Side-chain preferences of a nanobody against a bacterial cytotoxin

The target is a bacterial cytotoxin, or possibly one domain of it. The site considered here spans helices, strands and a loop, and mixes hydrophobic side chains with charged ones. The binder is a nanobody, and residues are numbered sequentially along each chain, without an antibody numbering scheme. All structures and effects described here come from a structural model and, though plausible, remain untested predictions.

Target sequence: MNFLETPRFKRAYKSLPEEAKERVKTSLRMLAVNPKHPSLHVKKIKGARDIWEARAGLDYRVTFQIVRDYFILRNVGHHDPTLRNP

Starting nanobody: EVQLLESGGGLVQPGGSLRLSCAASGGTFSVNGMSWVRQAPGKGPEWVSGINGGGSSTYYADSVKGRFTISRDNSKNTLYLQMNSLRAEDTAVYYCAKGFFLDDDFLILYRGQGTLVTVSS

Co-folded model of the target and the binder:
């Protein structure tokens, strides 16, 4: 699986603390190789059409769409703000 | 499963040239960023050069800029590194890496087994 960045994801990622960036990078490596890895808790976001979430450690979430063999990265950040704007 | 196989390494004199190839199989080649990473004996890995999935953007470490050229042929699923004006300090195992440019980082997802380049008189 491959990634495409949205401008929104790029800005959100850049604003993260370094420790959060490392957790996000670890989760993106897992997502690309094994999206079914249990630590990711990949699931579809209820009420959002074709938008998925994955965990990046306990406090952080990444949101994305799946189109063919791409993950389109939409948002990243703390759980509640990220899931309010996936 | 993604497989990356490097070739083209060998022994070359200082000032010489080599062209490295990386054959990719398993998965979609054209959408990933690709990089060359090298590891000299007894040292940590050093990122050398990168190219985006479309091939329109290329990136180089300062230590190789002007001497090395990265390219890709998406119809052959192959990554290349043309190395000119080689120096003794270029001696290393060279790895092809498939990954993703994330801000100013290259996130390695897959790496080959490497090909040895030795630059010596």
């Amino acid at each position: 699986m491959n990634f495409l960045e949205t401008p929104r994801f790029k800005r959100a990622y850049k604003s993260l603390p370094e420790e959060a960036k490392e957790r996000v990078k670890t989760s993106l490596r897992m997502l690309a190789v094994n999206p079914k890895h249990p630590s990711l808790h990949v699931k579809k976001i209820k009420g959002a059409r074709d938008i998925w979430e994955a965990r990046a450690g306990l406090d952080y979430r990444v949101t994305f769409q799946i189109v063919r063999d791409y993950f389109i990265l939409r948002n990243v950040g703390h759980h509640d703000p990220t899931l309010r704007n996936p | 499963e993604v497989q990356l196989l490097e070739s083209g390494g060998g022994l070359v004199q200082p000032g010489g040239s080599l062209r490295l190839s990386c054959a990719a199989s398993g998965g979609t080649f054209s959408v990933n960023g690709m990089s060359w990473v090298r590891q000299a004996p007894g040292k940590g890995p050093e990122w050398v050069s990168g190219i985006n999935g479309g091939g329109s953007s290329t990136y180089y470490a300062d230590s190789v800029k002007g001497r090395f050229t990265i390219s890709r042929d998406n119809s052959k699923n192959t990554l290349y590194l043309q190395m000119n004006s080689l120096r003794a300090e270029d001696t290393a195992v060279y790895y092809c890496a498939k990954g993703f440019f994330l801000d100013d980082d290259f996130l390695i997802l897959y790496r080959g087994q490497g090909t040895l380049v030795t630059v010596s008189s």

The starting design engages mainly through CDR3. Its F100 lies against target strand residues F3, E5 and L73, while L102 and D103 meet target Y13. Binder D105 forms a salt bridge with target K25, and L107 and L109 cover the target helix bearing K25, L28, R29 and A32. In CDR1, V31 touches target Y70 and N32 hydrogen-bonds to target N2. Each variant is compared with the parent sequence, meaning the best design up to that point.

With N32G + L102H, predicted affinity decreases. Glycine removes the side chain that bonds to target N2, and histidine puts a polar ring where leucine meets target Y13. The model cannot place this variant reliably, and either swap could be responsible.

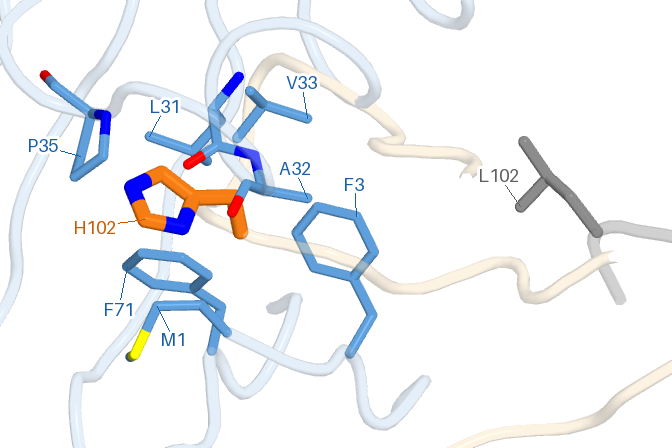
L102H laid onto the parent pose near target F3, A32 and V33, with the old side chain gray, the new one orange and target residues blue. Throughout, dashed lines are the polar contacts of just the one model drawn; the text follows the consensus of the predictions, so the two can differ.

G53S leaves predicted affinity essentially unchanged. Neither residue at this CDR2 position makes lasting contact with the target, and the swap is not kept.

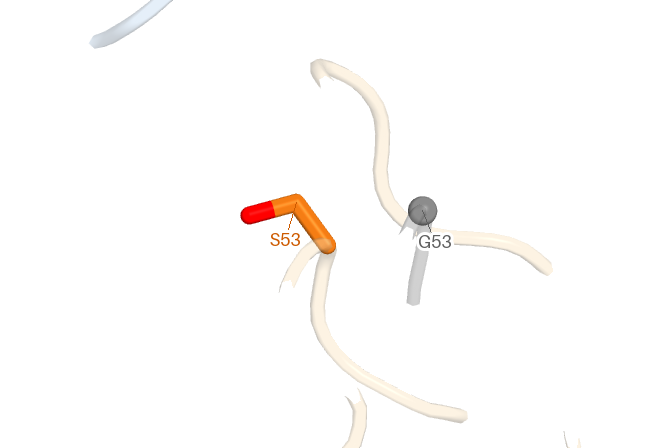
G53S, with no target residue near enough to be drawn.

V31S + F106D decreases predicted affinity and leaves the binding mode uncertain. In the parent, V31 rests on target Y70, whereas F106 has no consistent partner. Lost hydrophobic contact or an added charge in CDR3 could each explain the result.

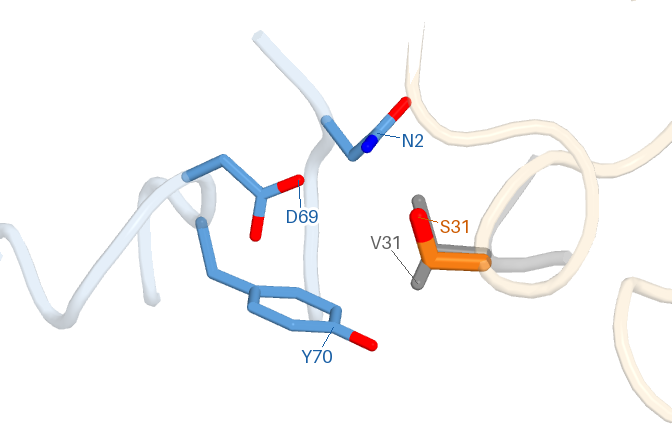
V31S laid onto the parent pose beside target N2, D69 and Y70.

Predicted affinity increases with N32V + D105E, which becomes the parent sequence. Binder E105 keeps the salt bridge to target K25, and binder D103 gains one to target K14. However, position 32 lets go of target N2, and V31 and F100 lose target Y70 and L73, respectively. The longer glutamate may let CDR3 settle differently, though this variant does not separate the swaps.

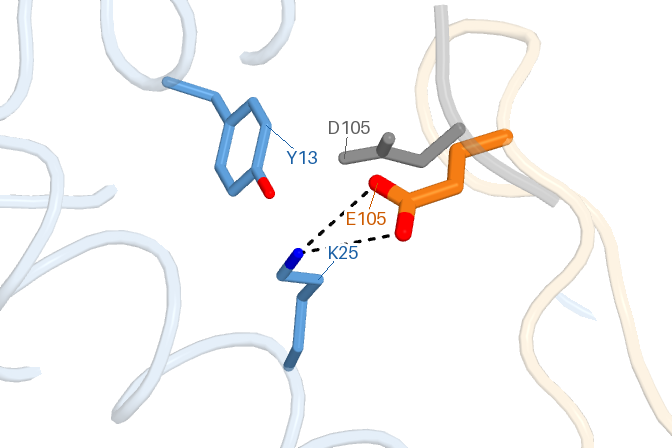
D105E with target Y13 and K25.

E105D + I108L decreases predicted affinity. Aspartate still pairs with target K25, but the backbone hydrogen bond from binder I108 to target R29 gives way to a glancing contact. That loss or the shorter acid may be the cause.

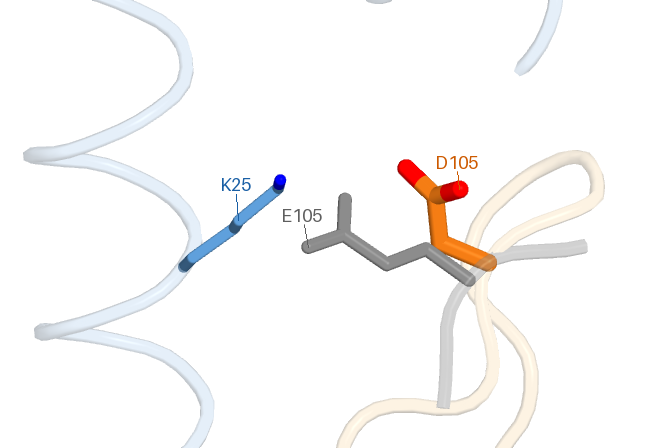
E105D with target K25.

With F100Q, predicted affinity decreases sharply. The parent's phenylalanine sits against target F3 and L28, and no dependable complex emerges with glutamine. A polar amide is probably a poor match for these nonpolar neighbours.

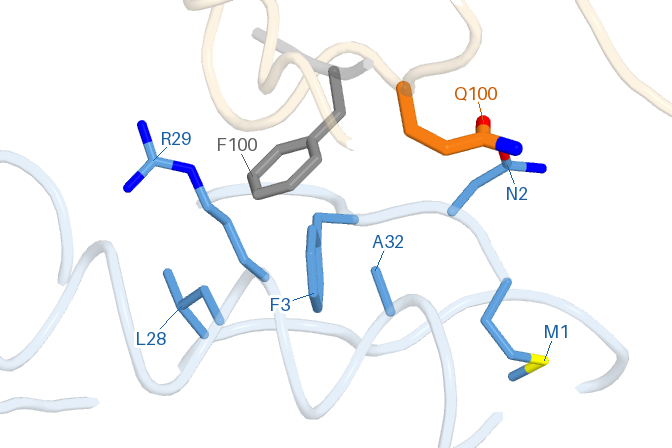
F100Q laid onto the parent pose near target F3, L28 and R29.

L102Y + L107D brings a large decrease in predicted affinity. Binder L102 nestles among target E5, F9, Y13 and L28, and L107 lies along target K25 and R29. The variant has no well-defined placement, so crowding by tyrosine and lost packing with aspartate are both only inferences.

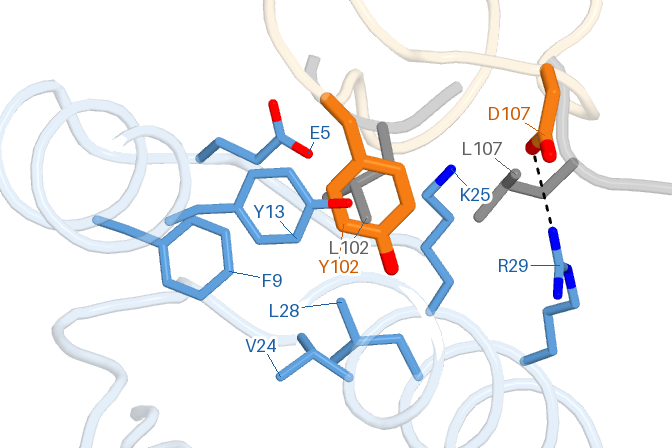
L102Y + L107D with target F9, Y13, K25, L28 and R29.

Predicted affinity decreases steeply for L102W + I108Q, and the complex is again unresolved. Tryptophan may be too large for the space leucine fills beside target F9 and Y13. Glutamine could in principle keep the backbone bond to target R29, but its contribution is unknown.

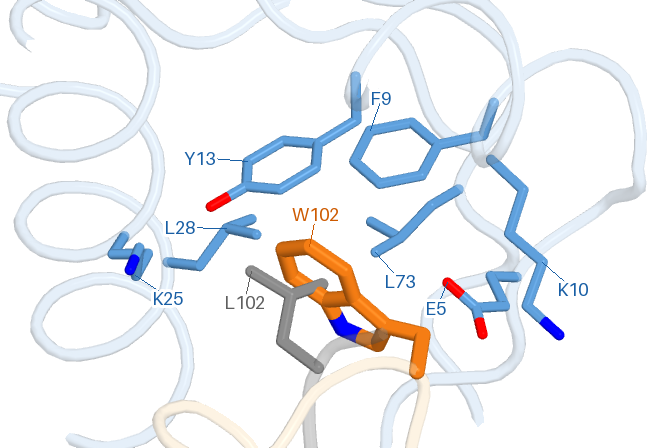
L102W among target E5, F9, Y13 and L28.

E105D + L109D greatly decreases predicted affinity. One swap shortens the acid paired with target K25, and the other puts a charge where leucine covers target R29 and A32. Without a trustworthy pose, the loss cannot be divided between them.

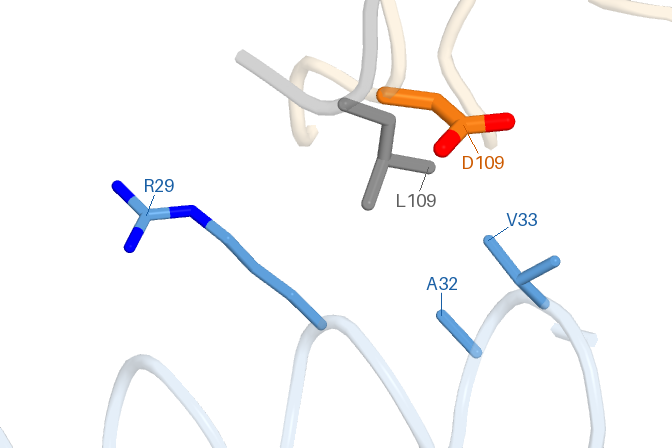
L109D laid onto the parent pose near target R29, A32 and V33.

For F100E + I108W, the decrease in predicted affinity is large, and the model settles on no clear arrangement. A carboxylate replaces the ring against target F3 and L28, while a bulky indole arrives at the position whose backbone bonds to target R29. Either might disrupt the fit.

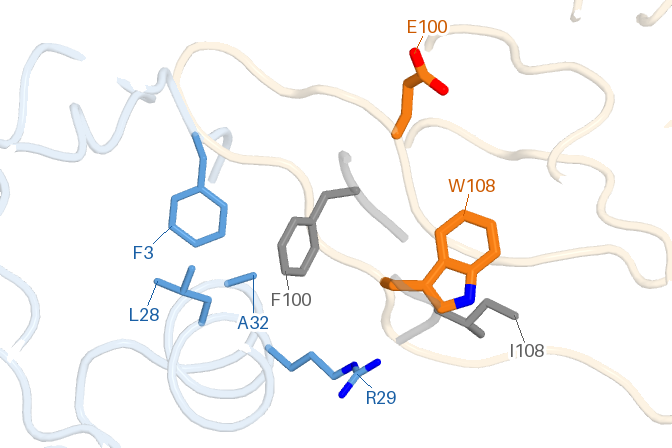
F100E + I108W laid onto the parent pose near target F3, L28, R29 and A32.

Predicted affinity holds about level with L109E, so the parent keeps leucine. Glutamate retains contact with target A32 and trades target R29 for V33. Its methylene groups may supply enough packing, which suggests that this position can accommodate a charge.

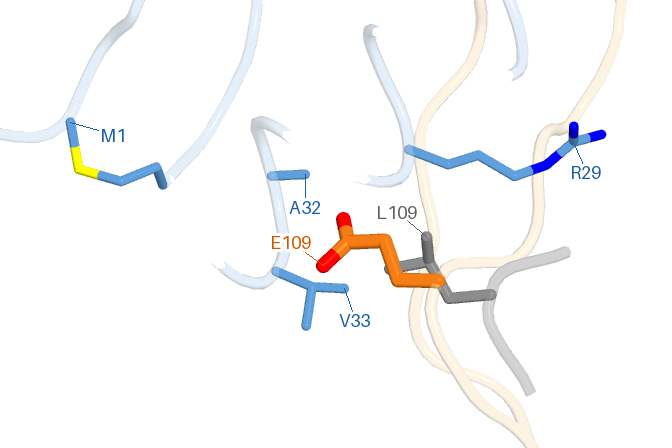
L109E with target R29, A32 and V33.

F100E alone decreases predicted affinity severely, leaving no credible pose even without I108W. As with glutamine, the likely problem is a polar group facing target F3 and L28, where it would shed water with little compensation.

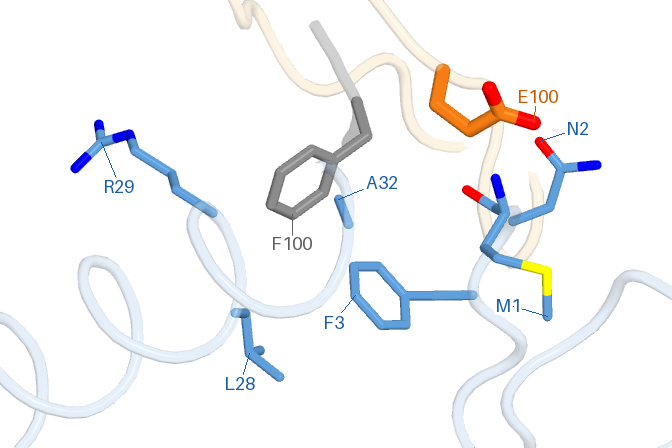
F100E laid onto the parent pose near target F3, L28 and A32.

L102T causes a large decrease in predicted affinity, and the binder's position becomes uncertain. Threonine is shorter and more polar than leucine, so it probably cannot fill the space among target F9, Y13 and L28.

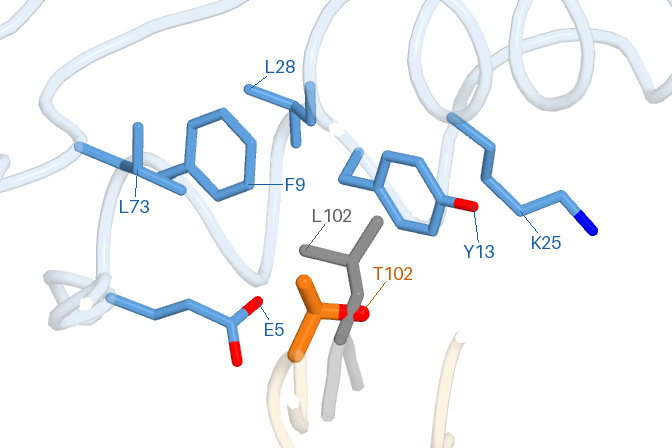
L102T laid onto the parent pose among target F9, Y13 and L28.

D103G increases predicted affinity and is carried forward. The aspartate's contacts with target Y13 and K14, including the salt bridge, are replaced by a backbone hydrogen bond to target E5. Glycine's flexibility may let the loop approach the target strand, a gain that seems to outweigh the ion pair.

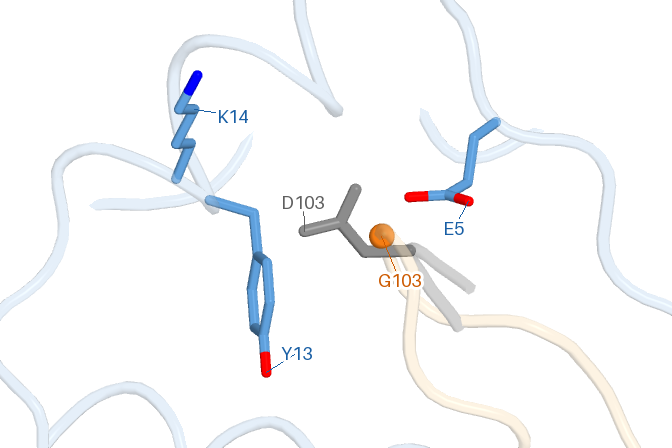
D103G with target E5, Y13 and K14.

With L102V + E105T, predicted affinity decreases strongly. Valine keeps target Y13 and L28 but no longer reaches F9 or K25. Threonine touches target K25 but cannot form a salt bridge. Both shorter side chains give something up, and their separate costs are unknown.

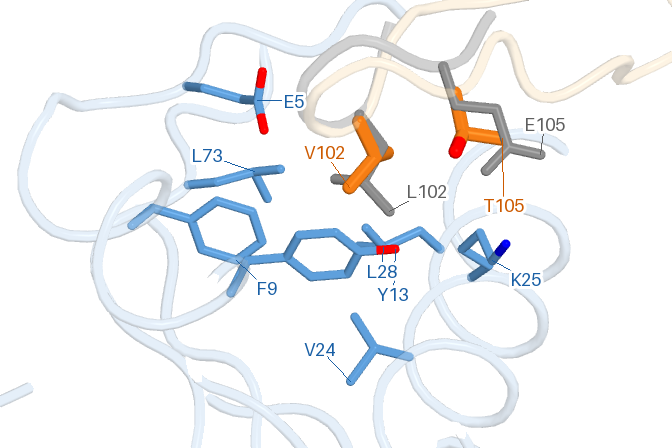
L102V + E105T with target F9, Y13, K25 and L28.

G33A + F100I increases predicted affinity and gives the new parent sequence. Isoleucine keeps target F3 and L28, leaves R29 and adds E5 and L73, while alanine grazes target E5 where glycine had no stable contact. The nanobody also shifts, so that its T28 hydrogen-bonds to target D69 and its V31 returns to target Y70. This renewed CDR1 engagement may explain the gain, which belongs to the pair of swaps.

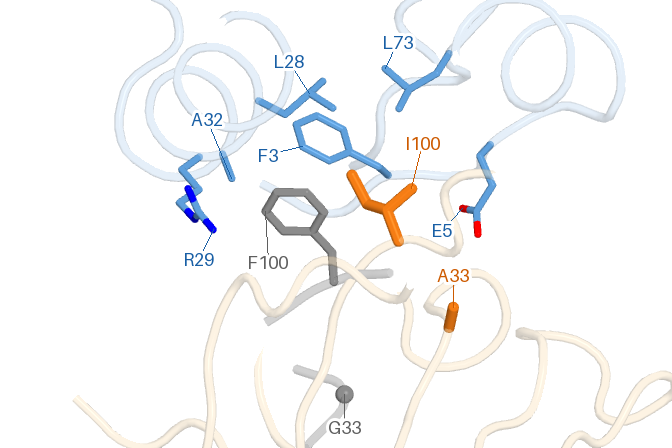
G33A + F100I with target F3, E5, L28 and L73.

On its own, E105D now decreases predicted affinity sharply. Glutamate both pairs with target K25 and hydrogen-bonds to target Y13, whereas aspartate holds neither. Since the charge is the same, the extra methylene's reach appears decisive in this pose.

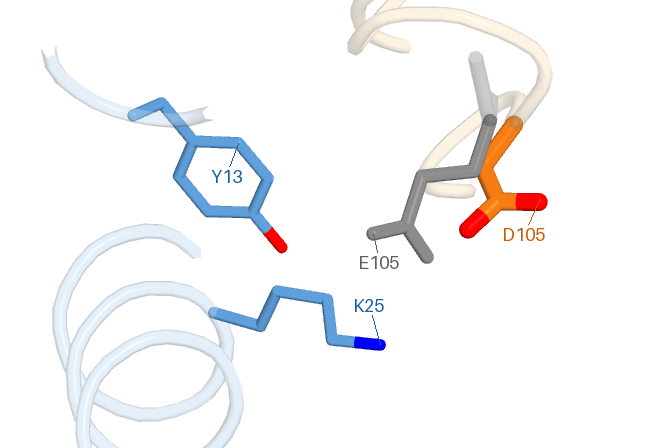
E105D with target Y13 and K25.

A large decrease in predicted affinity follows L107R, for which no reliable complex is obtained. Leucine lies against target K25 and L28. Arginine probably spoils that packing and brings positive charge close to target K25 and R29.

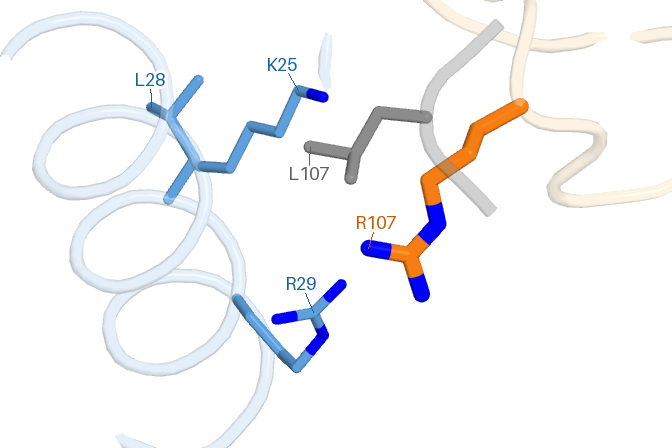
L107R with target K25, L28 and R29.

V31S decreases predicted affinity greatly. Serine still touches target Y70 and even hydrogen-bonds to it. Elsewhere, binder Y110 gains a bond to the backbone of target A32, and binder L102 loses target K25. These contacts do not readily explain so large a drop, although valine may suit the aromatic ring better.

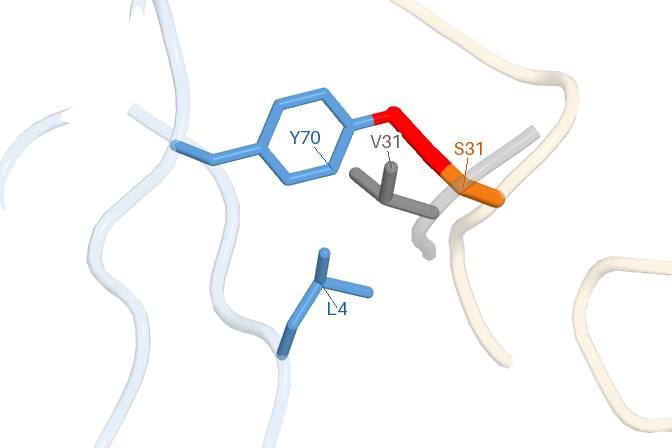
V31S with target L4 and Y70.

The best design overall carries N32V + G33A + F100I + D103G + D105E. Its predicted affinity is far higher than that of the start, and its interface is modelled with moderate confidence.

Final nanobody: EVQLLESGGGLVQPGGSLRLSCAASGGTFSVVAMSWVRQAPGKGPEWVSGINGGGSSTYYADSVKGRFTISRDNSKNTLYLQMNSLRAEDTAVYYCAKGIFLGDEFLILYRGQGTLVTVSS

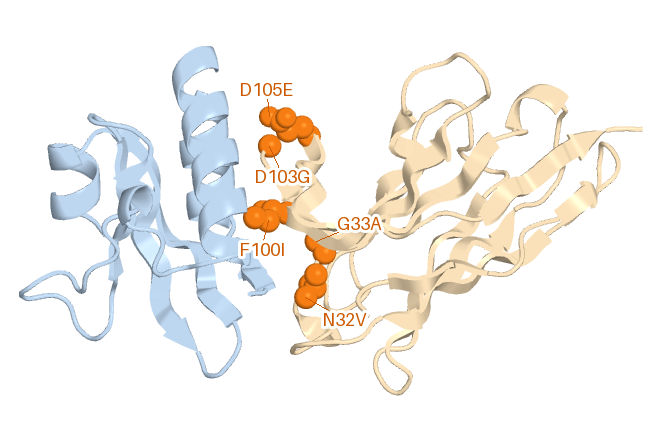
The final complex, with the target pale blue, the binder pale orange and side chains that differ from the start as orange spheres.

Against this target, the predictions favor a hydrophobic CDR3 core. Binder position 100 needs a nonpolar side chain against target F3 and L28, with isoleucine doing best when accompanied by A33. Leucine is preferred at 102, beside target F9 and Y13, and at 107, beside target K25 and L28. Around this core, the model favors glutamate at 105 to reach target K25 and Y13, glycine at 103, and valine at 31 against target Y70. Hydrogen bonds from binder T28, K98 and the F101 backbone to target D69, N2 and E5, respectively, add polar support.

Binder positions 53 and 109 show some tolerance, accepting serine and glutamate, respectively. The predictions argue against polar or charged residues at 100, 102 and 107, a shorter side chain at 105 and serine at 31. Larger or smaller hydrophobic residues at 102 also look unpromising, although that evidence comes only from paired swaps.